# Minibinder design against the biotin carboxyl carrier protein

The target is the biotin carboxyl carrier protein of acetyl-CoA carboxylase from an Acidobacteriota bacterium.

Target sequence: MDFDDITRILDLMREHELAEFELERDDFKLRLRKQGPAGDGGDEDVAFAIVKSPIVGTFYRAPEPGAAPYADVGQVVKKGQTLCVIEAMKLMNEITADTDGEVVKVYVENAQSVQYGERLFAIKPR

Starting binder: SPARRARAEAAVRHLRVRRRRLGGGMIRYTIDIVKFDGTRIEMELEPKIDFTDDQIDEIIERMIAL

Co-folded model of the target and the binder:
């Protein structure tokens, strides 16, 4: 069992949606387990709200250079609060929070390009 | 690579890689991932031959894709 075999097993687990794989021999052991948020303990699981870009453009965290960002990690935001702006075709598109919560991660650096559906923020709902 | 690992760390709530030498010359890797949606992926691996950092990074990427 070498690296190529492990990558094949991982690919098979993804392709066939397997939750567990175990193989054990005298000189090798592999144990893989995928536990979903809903299936095995989901009552206590916290699902983050992922904010994705609805358009291709340039991601800006602040209204102008040197200004405070619209939202930062650790900040509590309310539904409808502006998180960032995506500039596309000389238009500024405000991206707002879909739910109340705390910003726990910002995926994109200021002034970077983003694609349709690219993750921008993770929000922990309140 | 450090950049590849950093991207993986940014894509999940928690990423932990441990490498431990066991008795008899065996190496154990333990990789624990918690995605932002709460999905947990765990691997215990005692390979016959040690893996490189690049190989571990590729394993992590595939685990994240599960």
């Amino acid at each position: 069992m070498d690296f190529d075999d492990i990558t094949r097993i991982l690919d098979l687990m993804r392709e066939h949606e397997l939750a567990e794989f175990e193989l054990e021999r005298d000189d090798f052991k592999l144990r893989l387990r995928k536990q979903g948020p809903a299936g095995d303990g989901g009552d206590e699981d916290v699902a983050f709200a992922i904010v994705k870009s609805p358009i291709v453009g340039t991601f800006y965290r602040a209204p102008e250079p040197g200004a405070a960002p619209y939202a930062d990690v650790g900040q509590v935001v309310k539904k409808g609060q502006t998180l960032c702006v995506i500039e596309a075709m000389k238009l500024m598109n405000e991206i707002t929070a879909d739910t109340d919560g705390e910003v726990v991660k910002v995926y994109v650096e200021n002034a970077q390009s983003v694609q349709y559906g690219e993750r921008l923020f993770a929000i922990k709902p309140r | 690579s450090p950049a590849r690992r950093a991207r993986a760390e940014a894509a999940v709530r928690h990423l932990r890689v441990r490498r431990r030498r066991l008795g008899g010359g065996m190496i154990r890797y333990t990789i624990d991932i918690v995605k932002f949606d709460g999905t947990r992926i765990e691997m215990e691996l005692e390979p016959k031959i040690d893996f490189t950092d690049d190989q571990i990074d590729e394993i992590i990427e595939r685990m994240i894709a599960l």

All structures and binding effects described here are computed predictions, not measurements.

## Round 1: R13V, E46Q

This pair is a predicted gain over the starting binder and becomes the reference. In a binder loop, V13 packs on target F48, which R13 only grazed, while strand residue Q46 keeps the same contacts with target K29. Binder A10, V34 and F36 gain contacts with target R119, F48 and I50, respectively. Better nonpolar packing around F48 may explain the gain, though neither substitution is tested alone here.

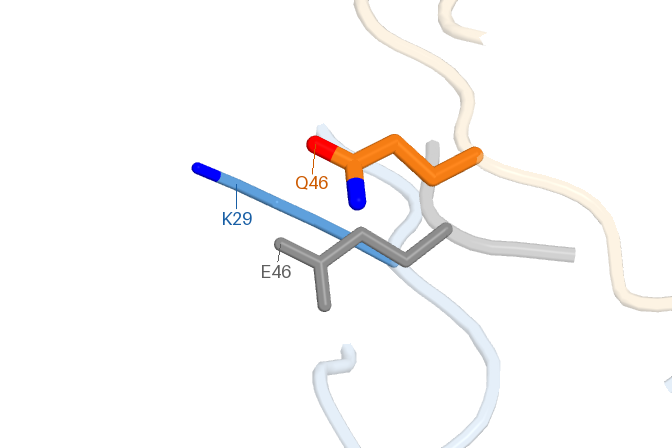
E46Q beside target K29, with the old side chain gray, the new one orange and target residues blue. In every panel, a dashed line is a polar contact in that particular model; the text follows the consensus of the predictions, so the two can differ.

## Round 2: L45K, I59E

The variant is expected to be a much weaker binder, and no reliable complex emerges. In the reference, L45 on the binder's third strand packs against target I6 and L30, and I59 on its second helix against target F3 and I6. Burying charges in this hydrophobic cluster is probably costly.

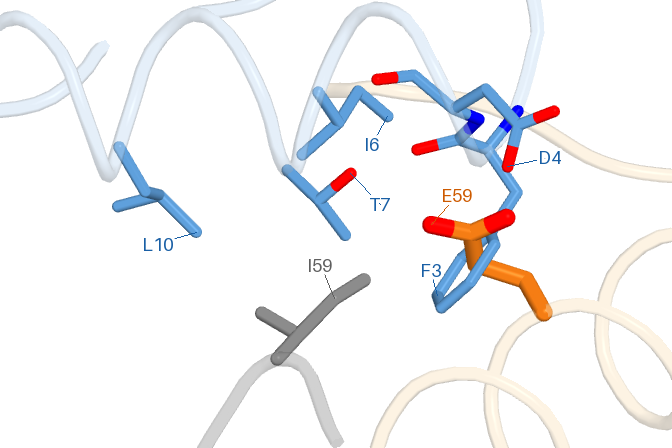
I59E overlaid on the reference pose, near target F3, I6 and T7.

## Round 3: F51M, Q55Y

Together these are inferior by the score. Binder loop residue F51 covers target F3 and I6, whereas M51 only brushes F3. Y55 packs on F3 as Q55 did. Binder K48 gains a salt bridge to target D26, but binder E44 loses one to target K29. Losing the aromatic ring at 51 is a plausible cause.

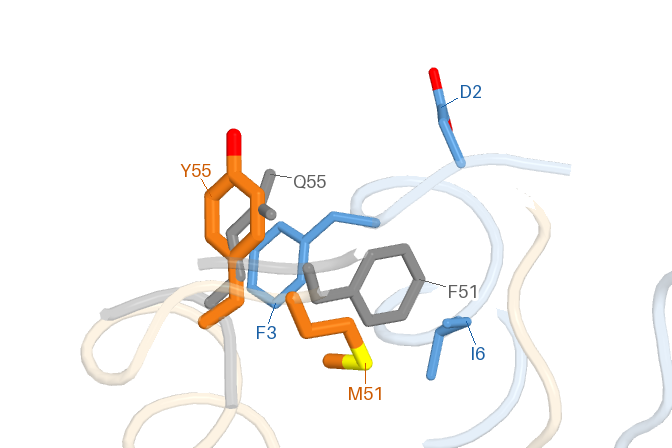
F51M and Q55Y with target D2, F3 and I6.

## Round 4: G38T

This substitution alone brings a large predicted loss, leaving the binding mode unresolved. Binder G38, in the third strand, lies lightly against several target residues, including P37, V46 and F48. A branched side chain may not fit there, or the backbone may need glycine's conformational freedom.

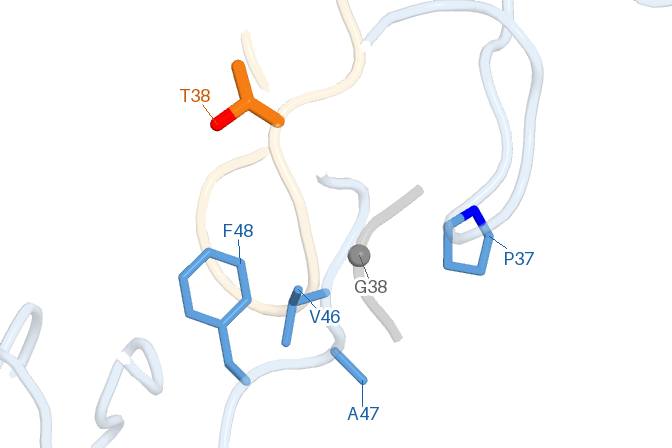
G38T placed on the reference pose, near target P37, V46 and F48.

## Round 5: D37T

With D37T the design is expected to be a far weaker binder and has no dependable pose. Binder D37 makes only a glancing contact with target P37, so the contacts do not explain the result. Aspartate often stabilizes turns and may do so in this loop.

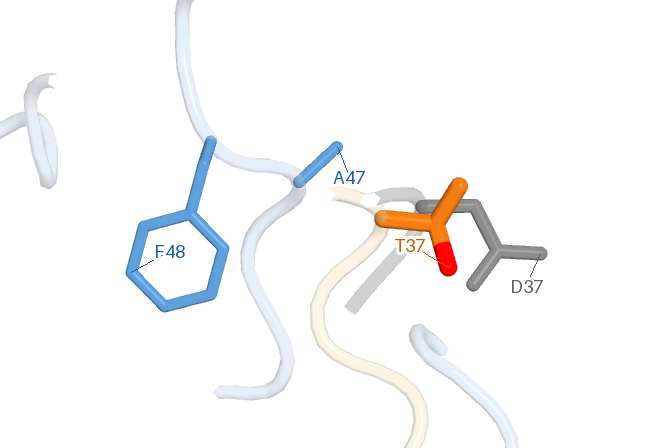
D37T superimposed on the reference pose, with target A47 and F48.

## Round 6: R40K, Q46E, Q55Y

The combination is far inferior by the score. Binder K40 and E46 keep their backbone hydrogen bonds to target Q35 and K29. Y55 reaches beyond target F3 to I6 and T7, and hydrogen-bonds to the F3 backbone. Binder E44 loses its salt bridge to target K29, and binder E58 shifts from target F3 to T7. These changes do not readily account for so large a drop.

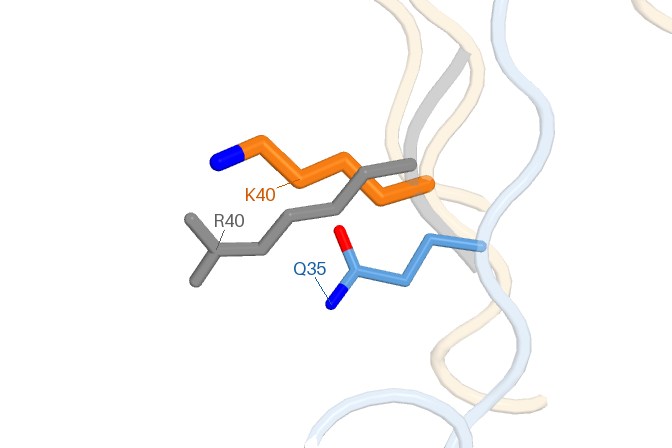
R40K next to target Q35.

## Round 7: F36Y, G38N, E44K

A large predicted loss follows, with no trustworthy placement of the binder. In the reference, binder F36 packs on target I50, Y107 and R119, and binder E44 forms a salt bridge with target K29. The variant adds a hydroxyl to the first contact, puts like charges at the second and again replaces G38. Any of these could be responsible.

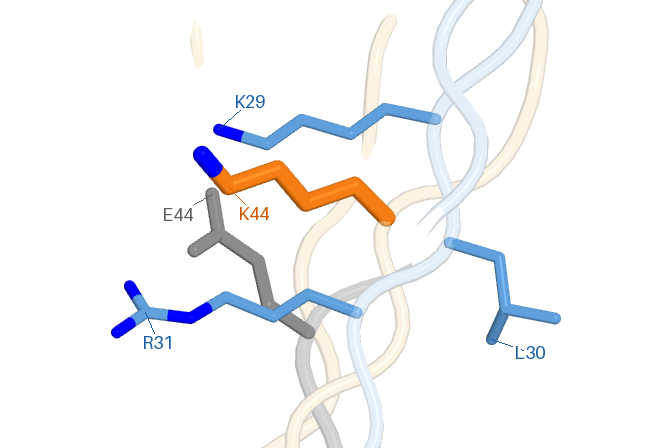
E44K laid onto the reference pose, opposite target K29, L30 and R31.

## Round 8: L66K

Lysine at the binder's C-terminus is expected to make a much weaker binder, and the pose becomes uncertain. L66 packs on target M13 and R14 and hydrogen-bonds through its backbone to target K34. Lysine probably covers the nonpolar surface poorly while bringing positive charge close to two basic residues.

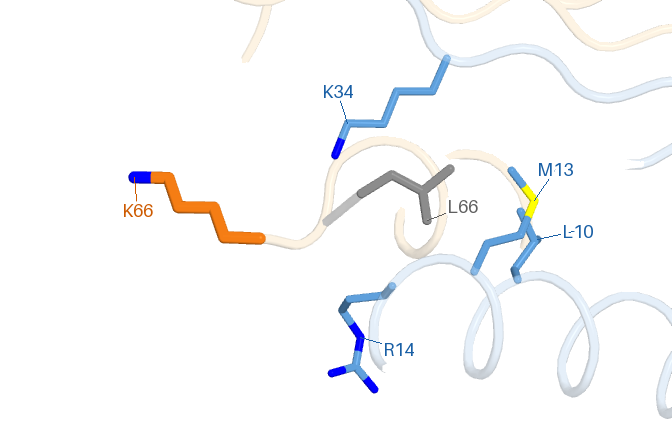
L66K overlaid on the reference pose, among target L10, M13, R14 and K34.

## Round 9: R40E, E44D

These two strand substitutions give a predicted loss. Both keep their backbone hydrogen bonds, and E40 removes a like-charge approach to target K124. However, the shorter D44 loses its packing and salt bridge with target K29, while binder F36 and M43 lose contact with target R119 and L10, respectively. The lost contacts may outweigh the electrostatic relief.

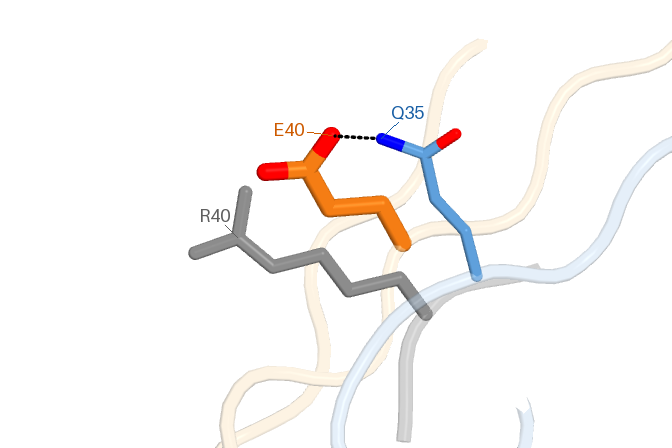
R40E alongside target Q35.

## Round 10: L66W

L66W is expected to be a stronger binder and is carried forward as the reference. W66 retains leucine's contacts and extends to target L10, A19, L32, R33 and K34, adding a hydrogen bond to the backbone of target L18. The indole appears to fill a pocket between the target's helix and strand that leucine only partly occupied. As the sole substitution, it can be credited with the predicted gain.

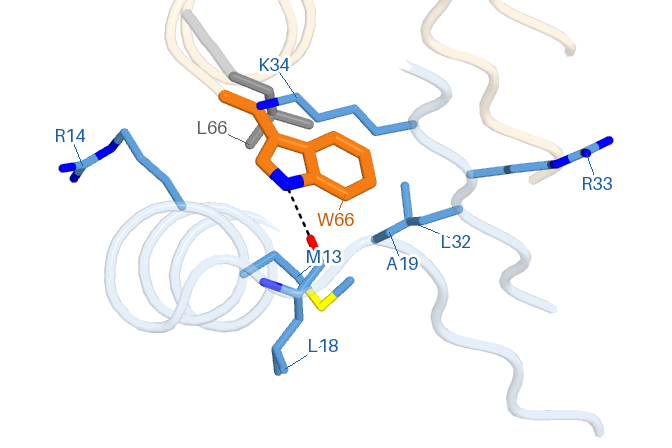
L66W surrounded by target M13, R14, L18, A19, L32 and K34.

## Round 11: E9Q, G38L

By the score this pair is far inferior, and no credible complex forms. E9, in the binder's first helix, bonds to target K105 through its backbone, which glutamine could also do. G38L is the likelier cause, since it adds bulk where threonine alone already brought a large predicted loss.

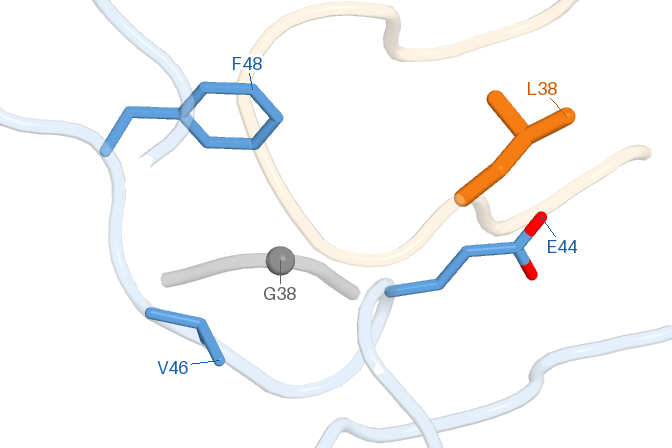
G38L set on the reference pose, near target E44, V46 and F48.

## Round 12: A10D, K48R, R62F

The result is a large predicted loss, without a well-defined pose. In the reference, binder A10 makes a backbone hydrogen bond to target R119, and binder K48 pairs with target D27. On the binder's second helix, R62 packs on target T7 and L10 and forms a salt bridge with target D11. Phenylalanine cannot make that bridge, but its share of the loss is unknown.

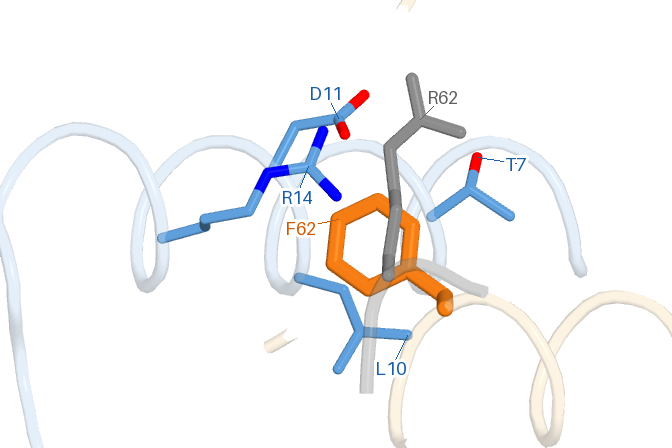
R62F with target T7, L10, D11 and R14.

## Round 13: V34T, Q46E

The score is essentially unchanged, and the reference stays. T34, in the binder's second strand, packs on target F48 as the similarly shaped valine did. Binder E46 keeps the same contacts with target K29. Both positions seem to tolerate these conservative swaps.

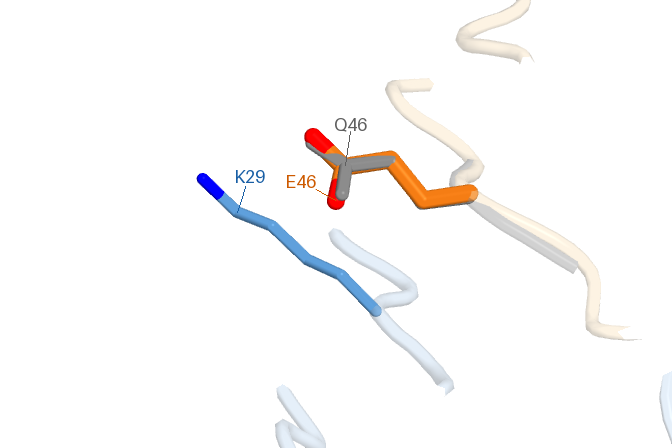
Q46E beside target K29.

## Round 14: D37V, Q55F

This variant is expected to be a far weaker binder and cannot be placed reliably. Binder Q55 packs on target F3, where phenylalanine might seem compatible. Valine at 37, however, is β-branched like the threonine of round 5, so disruption of the binder's loop could be enough to explain the result.

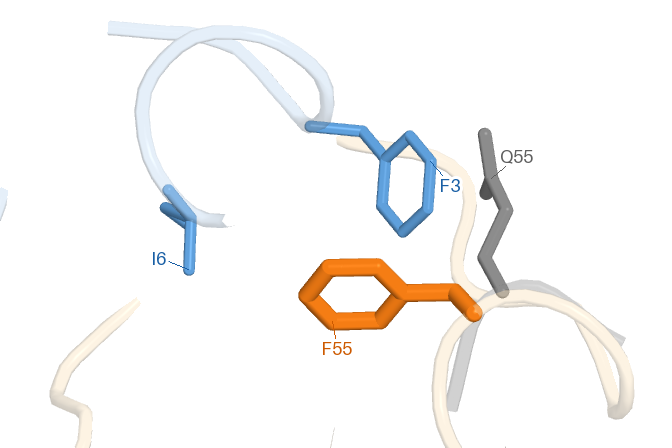
Q55F superimposed on the reference pose, near target F3 and I6.

## Round 15: V13P, I41V, P47I

The three together are superior by the score and become the reference. Binder P13 maintains packing on target F48, while the smaller V41 largely gives up packing on target K34. At the end of the third strand, I47 packs on target M1 and F28, where proline only skimmed D27 and F28, and binder I49 gains contact with target D2. This added packing may drive the predicted gain, though it is not isolated. The salt bridge from binder E44 to target K29 disappears, so it seems dispensable.

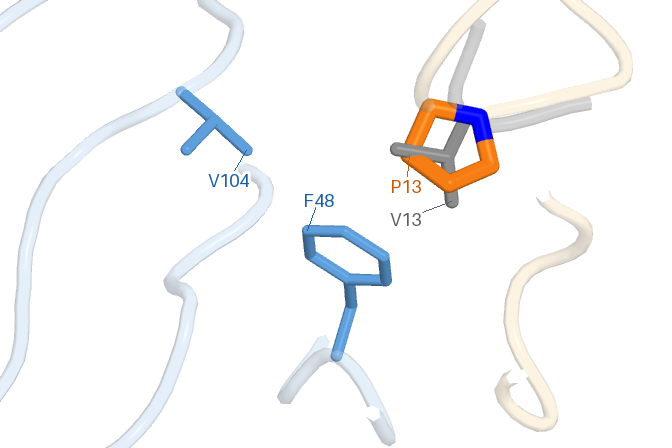
V13P with target F48 and V104.

## Round 16: Q46E

On its own, Q46E yields no appreciable predicted change, and Q46 is retained. Either residue makes the backbone hydrogen bond to target K29. This suggests that the predicted gain in round 1 came mainly from R13V.

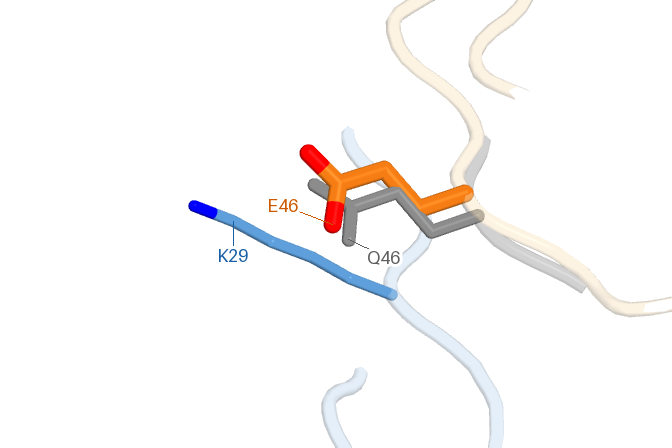
Q46E facing target K29.

## Round 17: R40Y, V41Q, I59N

A large predicted loss results, with no convincing pose. In the reference, binder R40 pairs through its backbone with target Q35, V41 lightly contacts target R33 and K34, and I59 packs on target F3 and I6. A polar residue in that hydrophobic cluster is a likely liability, as in round 2, although the strand substitutions may contribute.

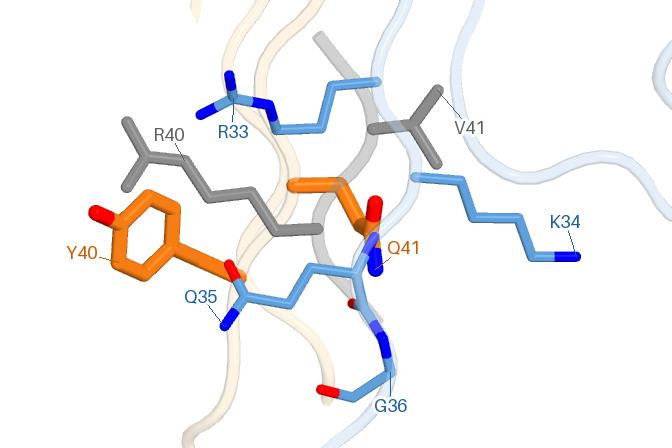
R40Y and V41Q laid onto the reference pose, along target R33, K34, Q35 and G36.

## The final design

The round 15 design is the best overall. It differs from the start by R13P, I41V, E46Q, P47I and L66W, has a confidently modelled interface and is expected to be a much stronger binder.

Final sequence: SPARRARAEAAVPHLRVRRRRLGGGMIRYTIDIVKFDGTRVEMELQIKIDFTDDQIDEIIERMIAW

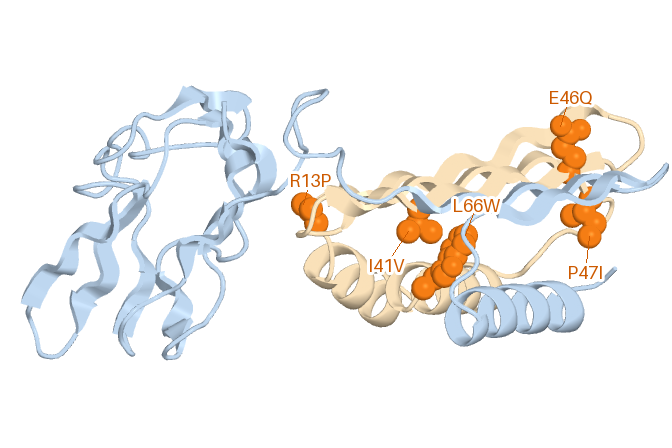
The final complex, with the target pale blue, the binder pale orange and side chains that differ from the start as orange spheres.

## What the predictions favor

The predictions favor a binder strand whose residues 40, 42, 44 and 46 pair through the backbone with target Q35, R33, R31 and K29. Beside it, hydrophobic M43, L45, I47, F51 and I59 cover target F3, I6, F28, L30 and L32, while binder R62 supplies a salt bridge to target D11.

The clearest single preference is tryptophan at binder 66, in the pocket around target M13, L18 and L32. Compact nonpolar residues at binder 13 suit target F48, and binder F36 packs on target I50 and Y107. Binder 46 accepts glutamine or glutamate, and 34 appears to accept valine or threonine.

The predictions argue against replacing binder D37 or G38 and against lysine at 66. Charged or polar residues at 45 and 59, and aromatics at 55, also look risky, although these appear only alongside other substitutions.